# Designing a minibinder against calpain 13

The site on calpain 13 (from Catarrhini) posed a problem of mixed chemistry: aliphatic and aromatic side chains shared a largely helical surface with polar and charged ones. A 76-residue helical binder had to cover the greasy parts without stranding the polar groups. Every structure and outcome here was computed, with a prediction rather than an assay deciding each verdict.

Target sequence: MGSSHHHHHHSSGLVPRGSDIDATQLQGLLNQELLTGPPGDMFSLDECRSLVALMELKVNGRLDQEEFARLWKRLVHYQHVFQKVQTSPGVLLSSDLWKAIENTDFLRGIFISRELLHLVTLRYSDSVGRVSFPSLVCFLMRLEAMAKTFRNLSKDGKGLYLTEMEWMSLVMYN

Starting binder: MDEERKEILLLMAFVLFEMLFDAKEEYKHEKDKEDAKKIKEYIKYLKRLIKRIDKRLGDDSDDEEYQKYKSYFLKN

The predicted pose of the binder on its target:
Amino acid sequence: MGSSHHHHHHSSGLVPRGSDIDATQLQGLLNQELLTGPPGDMFSLDECRSLVALMELKVNGRLDQEEFARLWKRLVHYQHVFQKVQTSPGVLLSSDLWKAIENTDFLRGIFISRELLHLVTLRYSDSVGRVSFPSLVCFLMRLEAMAKTFRNLSKDGKGLYLTEMEWMSLVMYN
Amino acid sequence: MDEERKEILLLMAFVLFEMLFDAKEEYKHEKDKEDAKKIKEYIKYLKRLIKRIDKRLGDDSDDEEYQKYKSYFLKN
Repeated sequence: MGSSHHHHHHSSGLVPRGSDIDATQLQGLLNQELLTGPPGDMFSLDECRSLVALMELKVNGRLDQEEFARLWKRLVHYQHVFQKVQTSPGVLLSSDLWKAIENTDFLRGIFISRELLHLVTLRYSDSVGRVSFPSLVCFLMRLEAMAKTFRNLSKDGKGLYLTEMEWMSLVMYN
Repeated sequence: MDEERKEILLLMAFVLFEMLFDAKEEYKHEKDKEDAKKIKEYIKYLKRLIKRIDKRLGDDSDDEEYQKYKSYFLKN
């Protein structure tokens, strides 16, 4: 995108309009176009609902073209990260989850304590110590969103105050 | 293929063309050999994804802008 005309064309309405995508449509699209491993690594509907919630600016359960483009860019990057860090095709060991974090450009500047890494490893790994690509995607996107939301809300970077309903809303929707 | 799915696939391809253009520009200016190798591998990966989407579109997409970008980025 070294051309000044690129941004004007994409933002001016030359990008096709009229197609919003919901989680069901996203699930079908991702499982057809972005699968990298064995058939057991498909995105669930619940995972796709989380992806929509994390990327939408309007809280309506759908992604417009610009929101989808931002999601797609991240998914492409995460697939590349997964392939770079996997031990063999389709196999990311939970012990290597930290390498995936370090290789994710969207997380640059975000600190993860050893304690937090342990908790997310438990949450996003299966019983045999592997992290699926859909689980990695959900983890990386949620980590980015939570860290940036904290940075946006916290005045001093050390903490923030939330009422009970604000806390519940934040943790229950995503 | 219905029109909504075709529109989404085209959008996915255009995002990849943008990323590919950026990666190629980064490659031209990278002086560190190891970093240049990483960028080259990323370029190959992006091209594989574009080719996969192109196959889903059926190679006969009527979209003139898509055919222009396809010719530019995938010809060489």

Initially, the binder's first helix lay against target L29, F68 and W72, and its second against V76 and H80. The target's first 19 residues resembled a purification tag and linker. Each candidate added binder mutations to the running best, beginning with the starting design.

## Candidate 1

E18M+Y45R changed both contacting helices. Binder E18 had hydrogen-bonded to target H6, while Y45 had rested against target V76, Q79, H80 and Q83, with hydrogen bonds to Q79 and the V76 backbone. This variant was predicted to bind far more loosely.

The binder shifted, M18 found no lasting partner, and R45 kept only target Q83. A flexible, charged arginine probably covered this patch poorly, though the loss at position 18 may have contributed.

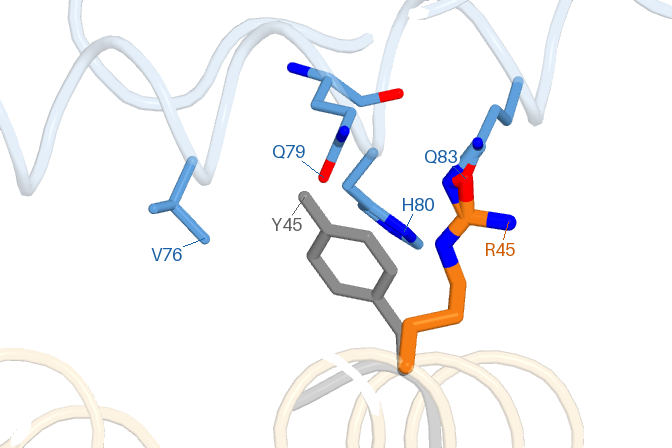
Y45R beside target V76, Q79, H80 and Q83, with the old side chain gray, the new one orange and target residues blue. Each close-up shows one of several predicted models, with close polar atoms joined by dashes; the text counts only contacts that most of the models share.

## Candidate 2

E4K+L46A replaced two peripheral residues: E4 had grazed target S19 and Q25, and L46 target V76. Relative to the running best, the modelled interaction was weaker.

K4 hydrogen-bonded to target Q25 and the D20 backbone but sat near the like-charged R62. A46 made no stable contact, and binder R5 and Y45 each lost a hydrogen bond. Trimming L46 may have left the second helix less well supported.

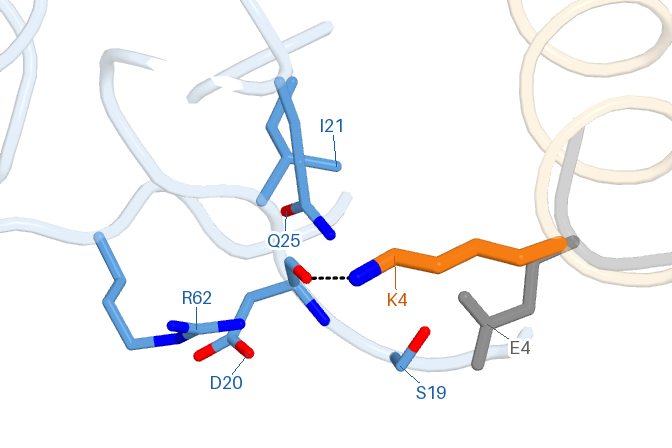
E4K among target S19, D20, I21, Q25 and R62.

## Candidate 3

Y42F+R56K altered the second helix, where Y42 had leaned on target H80 and R56 had skimmed target Q32 and E33. On this prediction, the pair made binding stronger, and it became the running best.

F42 reached target H77 as well as H80, and binder M19 also gained H77. K56 formed a salt bridge with target E33 and a hydrogen bond to the Q32 backbone, while binder R5 lost its bond to Q32. Removing the hydroxyl plausibly let the ring settle between the histidines, but neither mutation was tested alone.

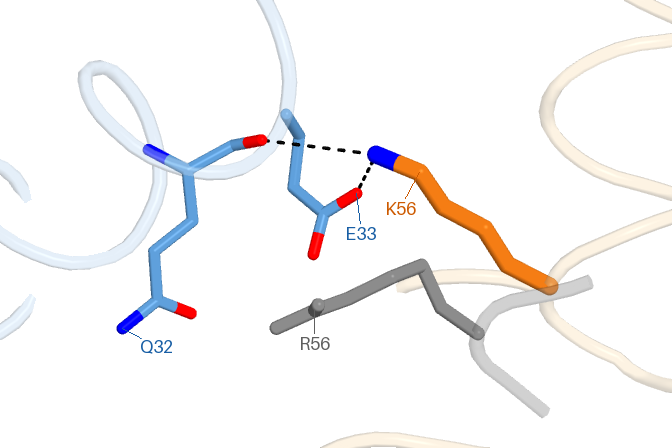
R56K next to target Q32 and E33.

## Candidate 4

L9F+L11M exchanged two first-helix leucines. L9 had contacted target E33, and L11 target Q65 and F68. The variant showed reduced predicted binding.

F9 added target L29, and M11 traded Q65 for A69. However, the binder moved, and its M12, F42 and R52 each lost a contact. The reshaped side chains may have displaced an already well-seated helix.

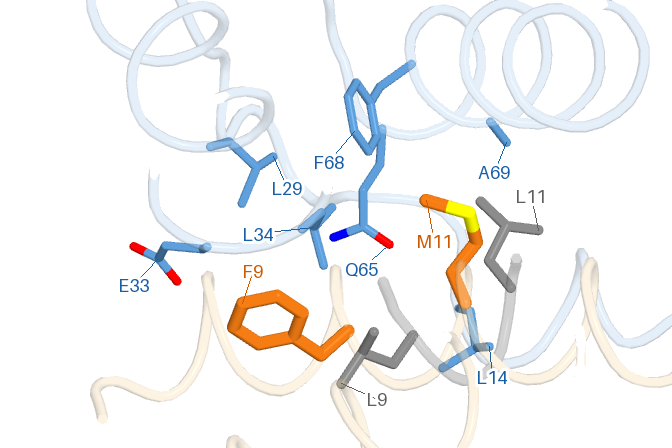
L9F+L11M with target L29, E33, Q65, F68 and A69.

## Candidate 5

In V15L+D63E, the outgoing valine had nestled against target A69, W72 and K73, whereas the loop residue D63 had no regular partner. Following these mutations, the target was expected to be bound less well.

L15 lost target K73, and E63 remained unengaged. In the shifted complex, binder E18 gained a salt bridge with K73, but binder I8 left target F68. Leucine was probably too long for the space valine had filled.

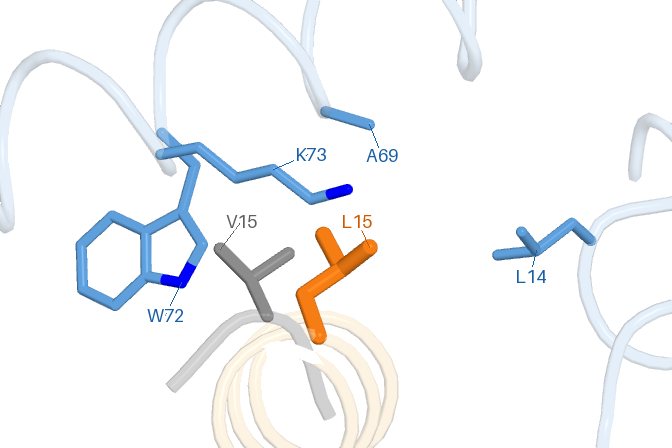
V15L facing target A69, W72 and K73.

## Candidate 6

I8R+M12Y changed the middle of the interface. I8 had touched target L29 and F68, and M12 had spanned L29, E33, F68 and W72, with a backbone hydrogen bond to W72. The pair was a large predicted loss for binding.

R8 lost target F68, Y12 lost L29 and E33, and the binder changed position. A charge and a rigid ring both seemed ill suited to this hydrophobic patch.

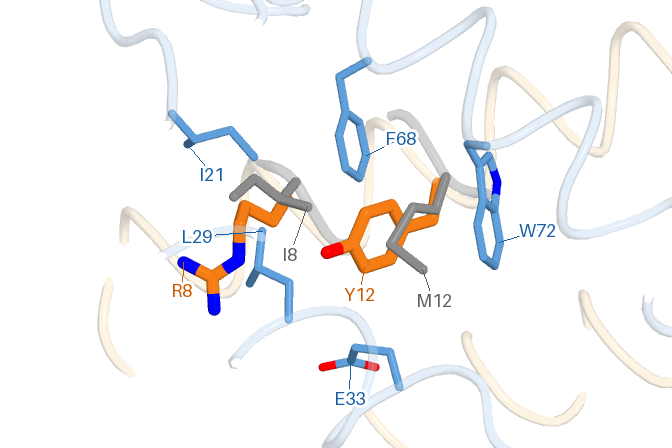
I8R+M12Y against target L29, E33, F68 and W72.

## Candidate 7

K56S+E65N removed the lysine that had paired with target E33 and bonded to the Q32 backbone, along with a third-helix glutamate that had brushed target H8. The variant was predicted to bind about as tightly as the running best, which was retained.

S56 hydrogen-bonded to target E33, and N65 had no persistent contact. Binder R5 and R52 gained hydrogen bonds to target Q32, and binder L49 reached W72. The salt bridge appeared replaceable, perhaps because its neighbours compensated.

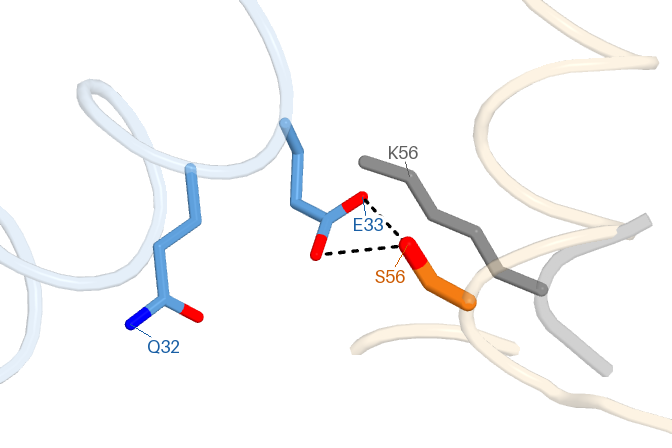
K56S near target Q32 and E33.

## Candidate 8

L10S+L46W replaced L10, which had no consistent target contact, and L46, at the edge of target V76. The computed interaction was far weaker than the running best's.

The model could not place this binder reliably, so no contacts explained the result. Tryptophan may have crowded the interface, or serine may have destabilized the binder's own fold.

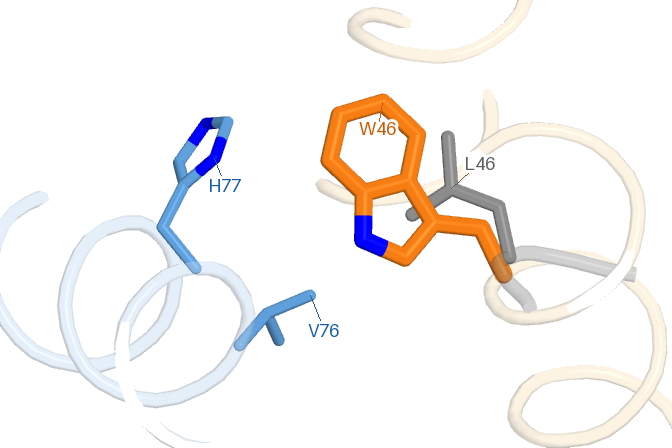
L46W near target V76 and H77, with the variant superimposed on the earlier design's pose.

## Candidate 9

E7T+V15I changed E7, by then without a steady partner, and V15, seated against target A69, W72 and K73. On this prediction, binding became weaker.

T7 touched target P16, and I15 kept all of valine's partners. Yet the binder shifted: its M12 lost target E33, its R52 and K56 moved toward L34, and its E18 paired with K73. As with leucine, one extra carbon may have been too much, although E7T could also have mattered.

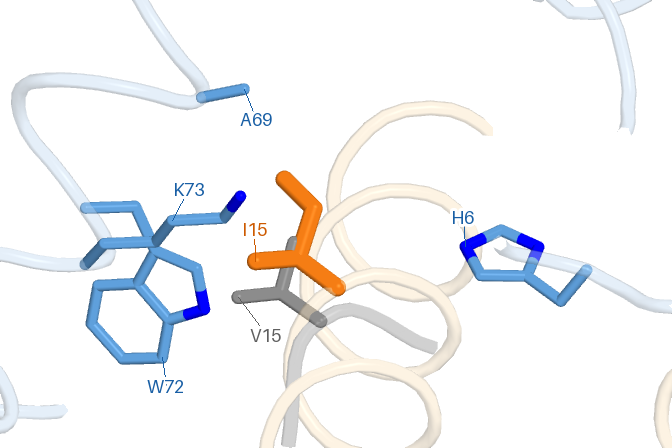
V15I beside target A69, W72 and K73.

## Candidate 10

M12Y+K56H replaced the methionine spanning target L29, E33, F68 and W72, and the lysine paired with target E33. The variant showed greatly reduced predicted binding.

No trustworthy binding arrangement emerged. Both M12Y candidates had now fared very badly, while position 56 had tolerated serine, making tyrosine the likelier, though unproven, cause.

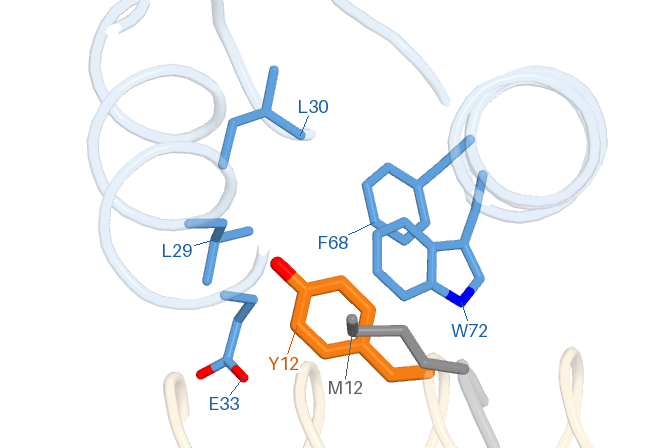
M12Y among target L29, L30, E33, F68 and W72.

## Candidate 11

F42E+L46R introduced charges where F42 had lain against target H77 and H80 and L46 had just reached target V76. Following this change, the target was predicted to be bound worse.

E42 kept target H80 but lost H77 and approached the like-charged D105, while R46 only skimmed V76. The binder moved, and its M19 also lost H77. Reduced aromatic packing and charge repulsion were plausible causes.

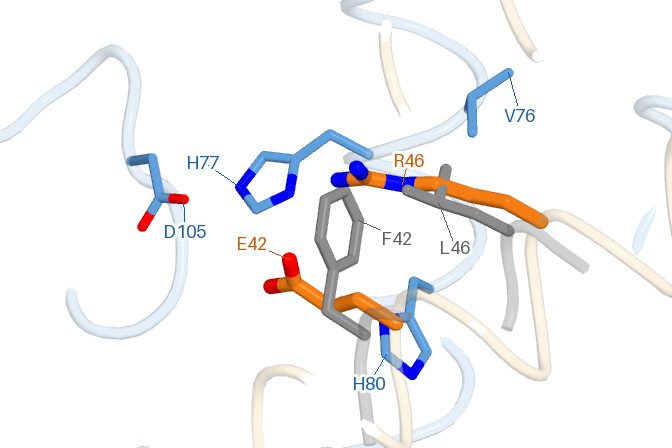
F42E+L46R with target V76, H77, H80 and D105.

## Candidate 12

L11A+F14Y altered L11, which had rested on target Q65 and F68, and F14, which had grazed target H9. The pair was a predicted loss for binding.

A11 merely brushed target L14 and V15, and Y14 found no lasting partner. As the binder shifted, its M12 and R52 exchanged target E33 for L34. Alanine was probably too short to replace leucine's packing.

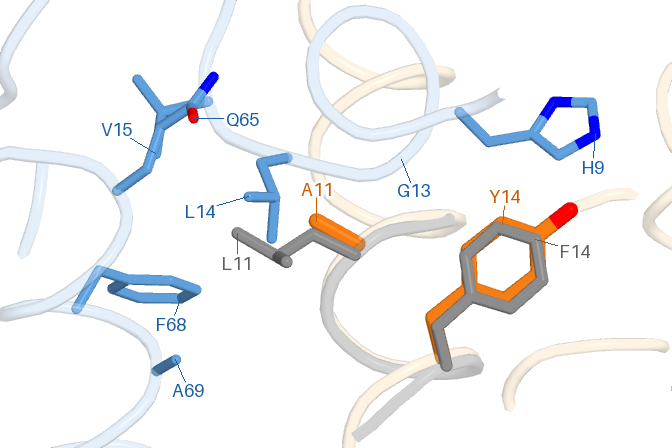
L11A+F14Y near target H9, L14, V15, Q65, F68 and A69.

## Candidate 13

E4K+K38D reversed two charges, neither of which had a steady target contact in the running best. This variant was predicted to bind more tightly and was carried forward.

D38 formed a salt bridge with target K84. K4 lay against target S19 and bonded to the D20 backbone, again near R62. Binder E7 gained a hydrogen bond to S19, while binder M12, Y45 and R52 each lost an interaction. Since E4K had also appeared in a weaker candidate, the new charge pair was the more persuasive explanation, though it was not isolated.

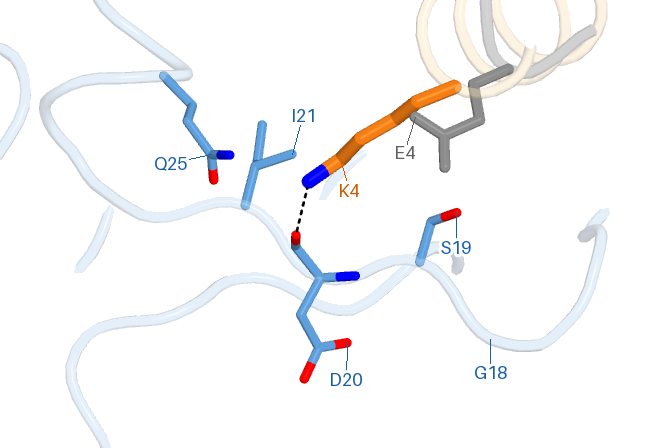
E4K alongside target G18, S19, D20, I21 and Q25.

## Candidate 14

R5Y+Y45L replaced R5, then salt-bridged to target E33, and Y45, which had covered target V76, Q79 and H80. The modelled interaction was stronger, making this the new running best.

Y5 packed against target L29 and hydrogen-bonded to E33, apparently serving both kinds of chemistry at this boundary. L45 kept target Q79 and H80, suggesting that an uncharged, nonpolar side chain sufficed there. Binder E7 lost its bond to target S19. The two mutations' contributions could not be separated.

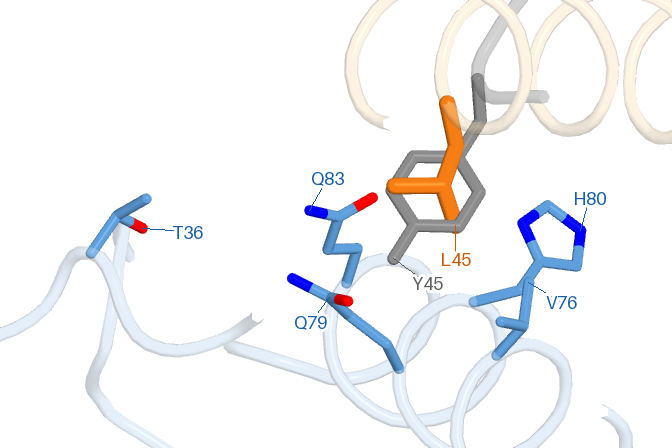
Y45L by target V76, Q79, H80 and Q83.

## Candidate 15

I53E+E65V changed I53, which had lightly touched target W72, and E65, which had no stable contact. On this prediction, binding was weaker.

E53 sat close to target E33, V65 stayed unengaged, and binder R52 lost its hydrogen bond to the target L34 backbone. Repulsion between the glutamates was a likely cause.

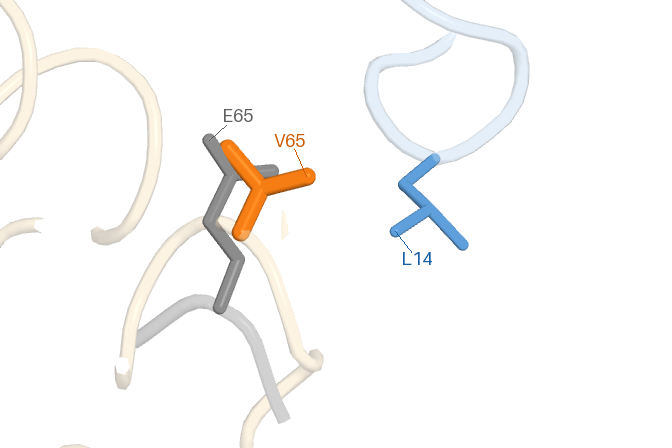
E65V with target L14.

## What the predictions favor

The best design was candidate 14, carrying E4K+R5Y+K38D+Y42F+Y45L+R56K. It had a confidently modelled interface and was predicted to bind far better than the start.

Final binder: MDEKYKEILLLMAFVLFEMLFDAKEEYKHEKDKEDAKDIKEFIKLLKRLIKRIDKKLGDDSDDEEYQKYKSYFLKN

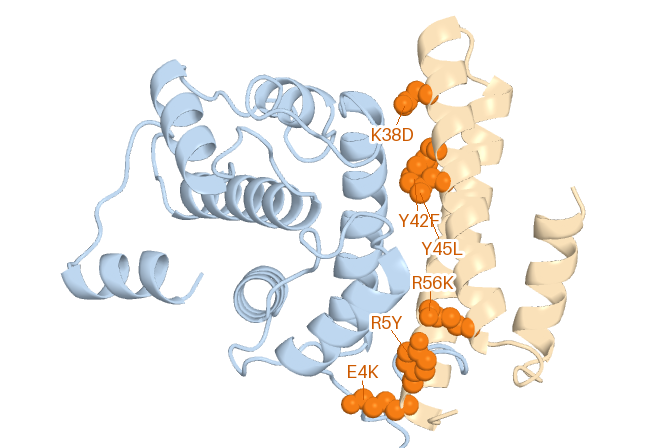
The final complex, with the target pale blue, the binder pale orange and side chains differing from the start as orange spheres.

The predictions favored an unchanged aliphatic core on the first helix: binder I8, L11, M12, V15, L16 and M19 along target L29, Q65, F68, A69, W72, K73 and V76. Flexible methionine suited position 12, and compact valine position 15. On the second helix, they favored nonpolar F42, L45 and L49 over target V76, H77, Q79 and H80.

At the rim, they favored complementary polar groups: binder D38 opposite target K84, Y5 bridging target L29 and E33, R52 bonding to the target L34 backbone, and lysine or serine at position 56 near E33.

With the caveat that mutations always came in pairs, the predictions disfavored arginine at binder positions 8 and 45, tyrosine at 12, larger residues at 15, replacing L11 or L46, and acids at 42 or 53, where the target already presented negative charge.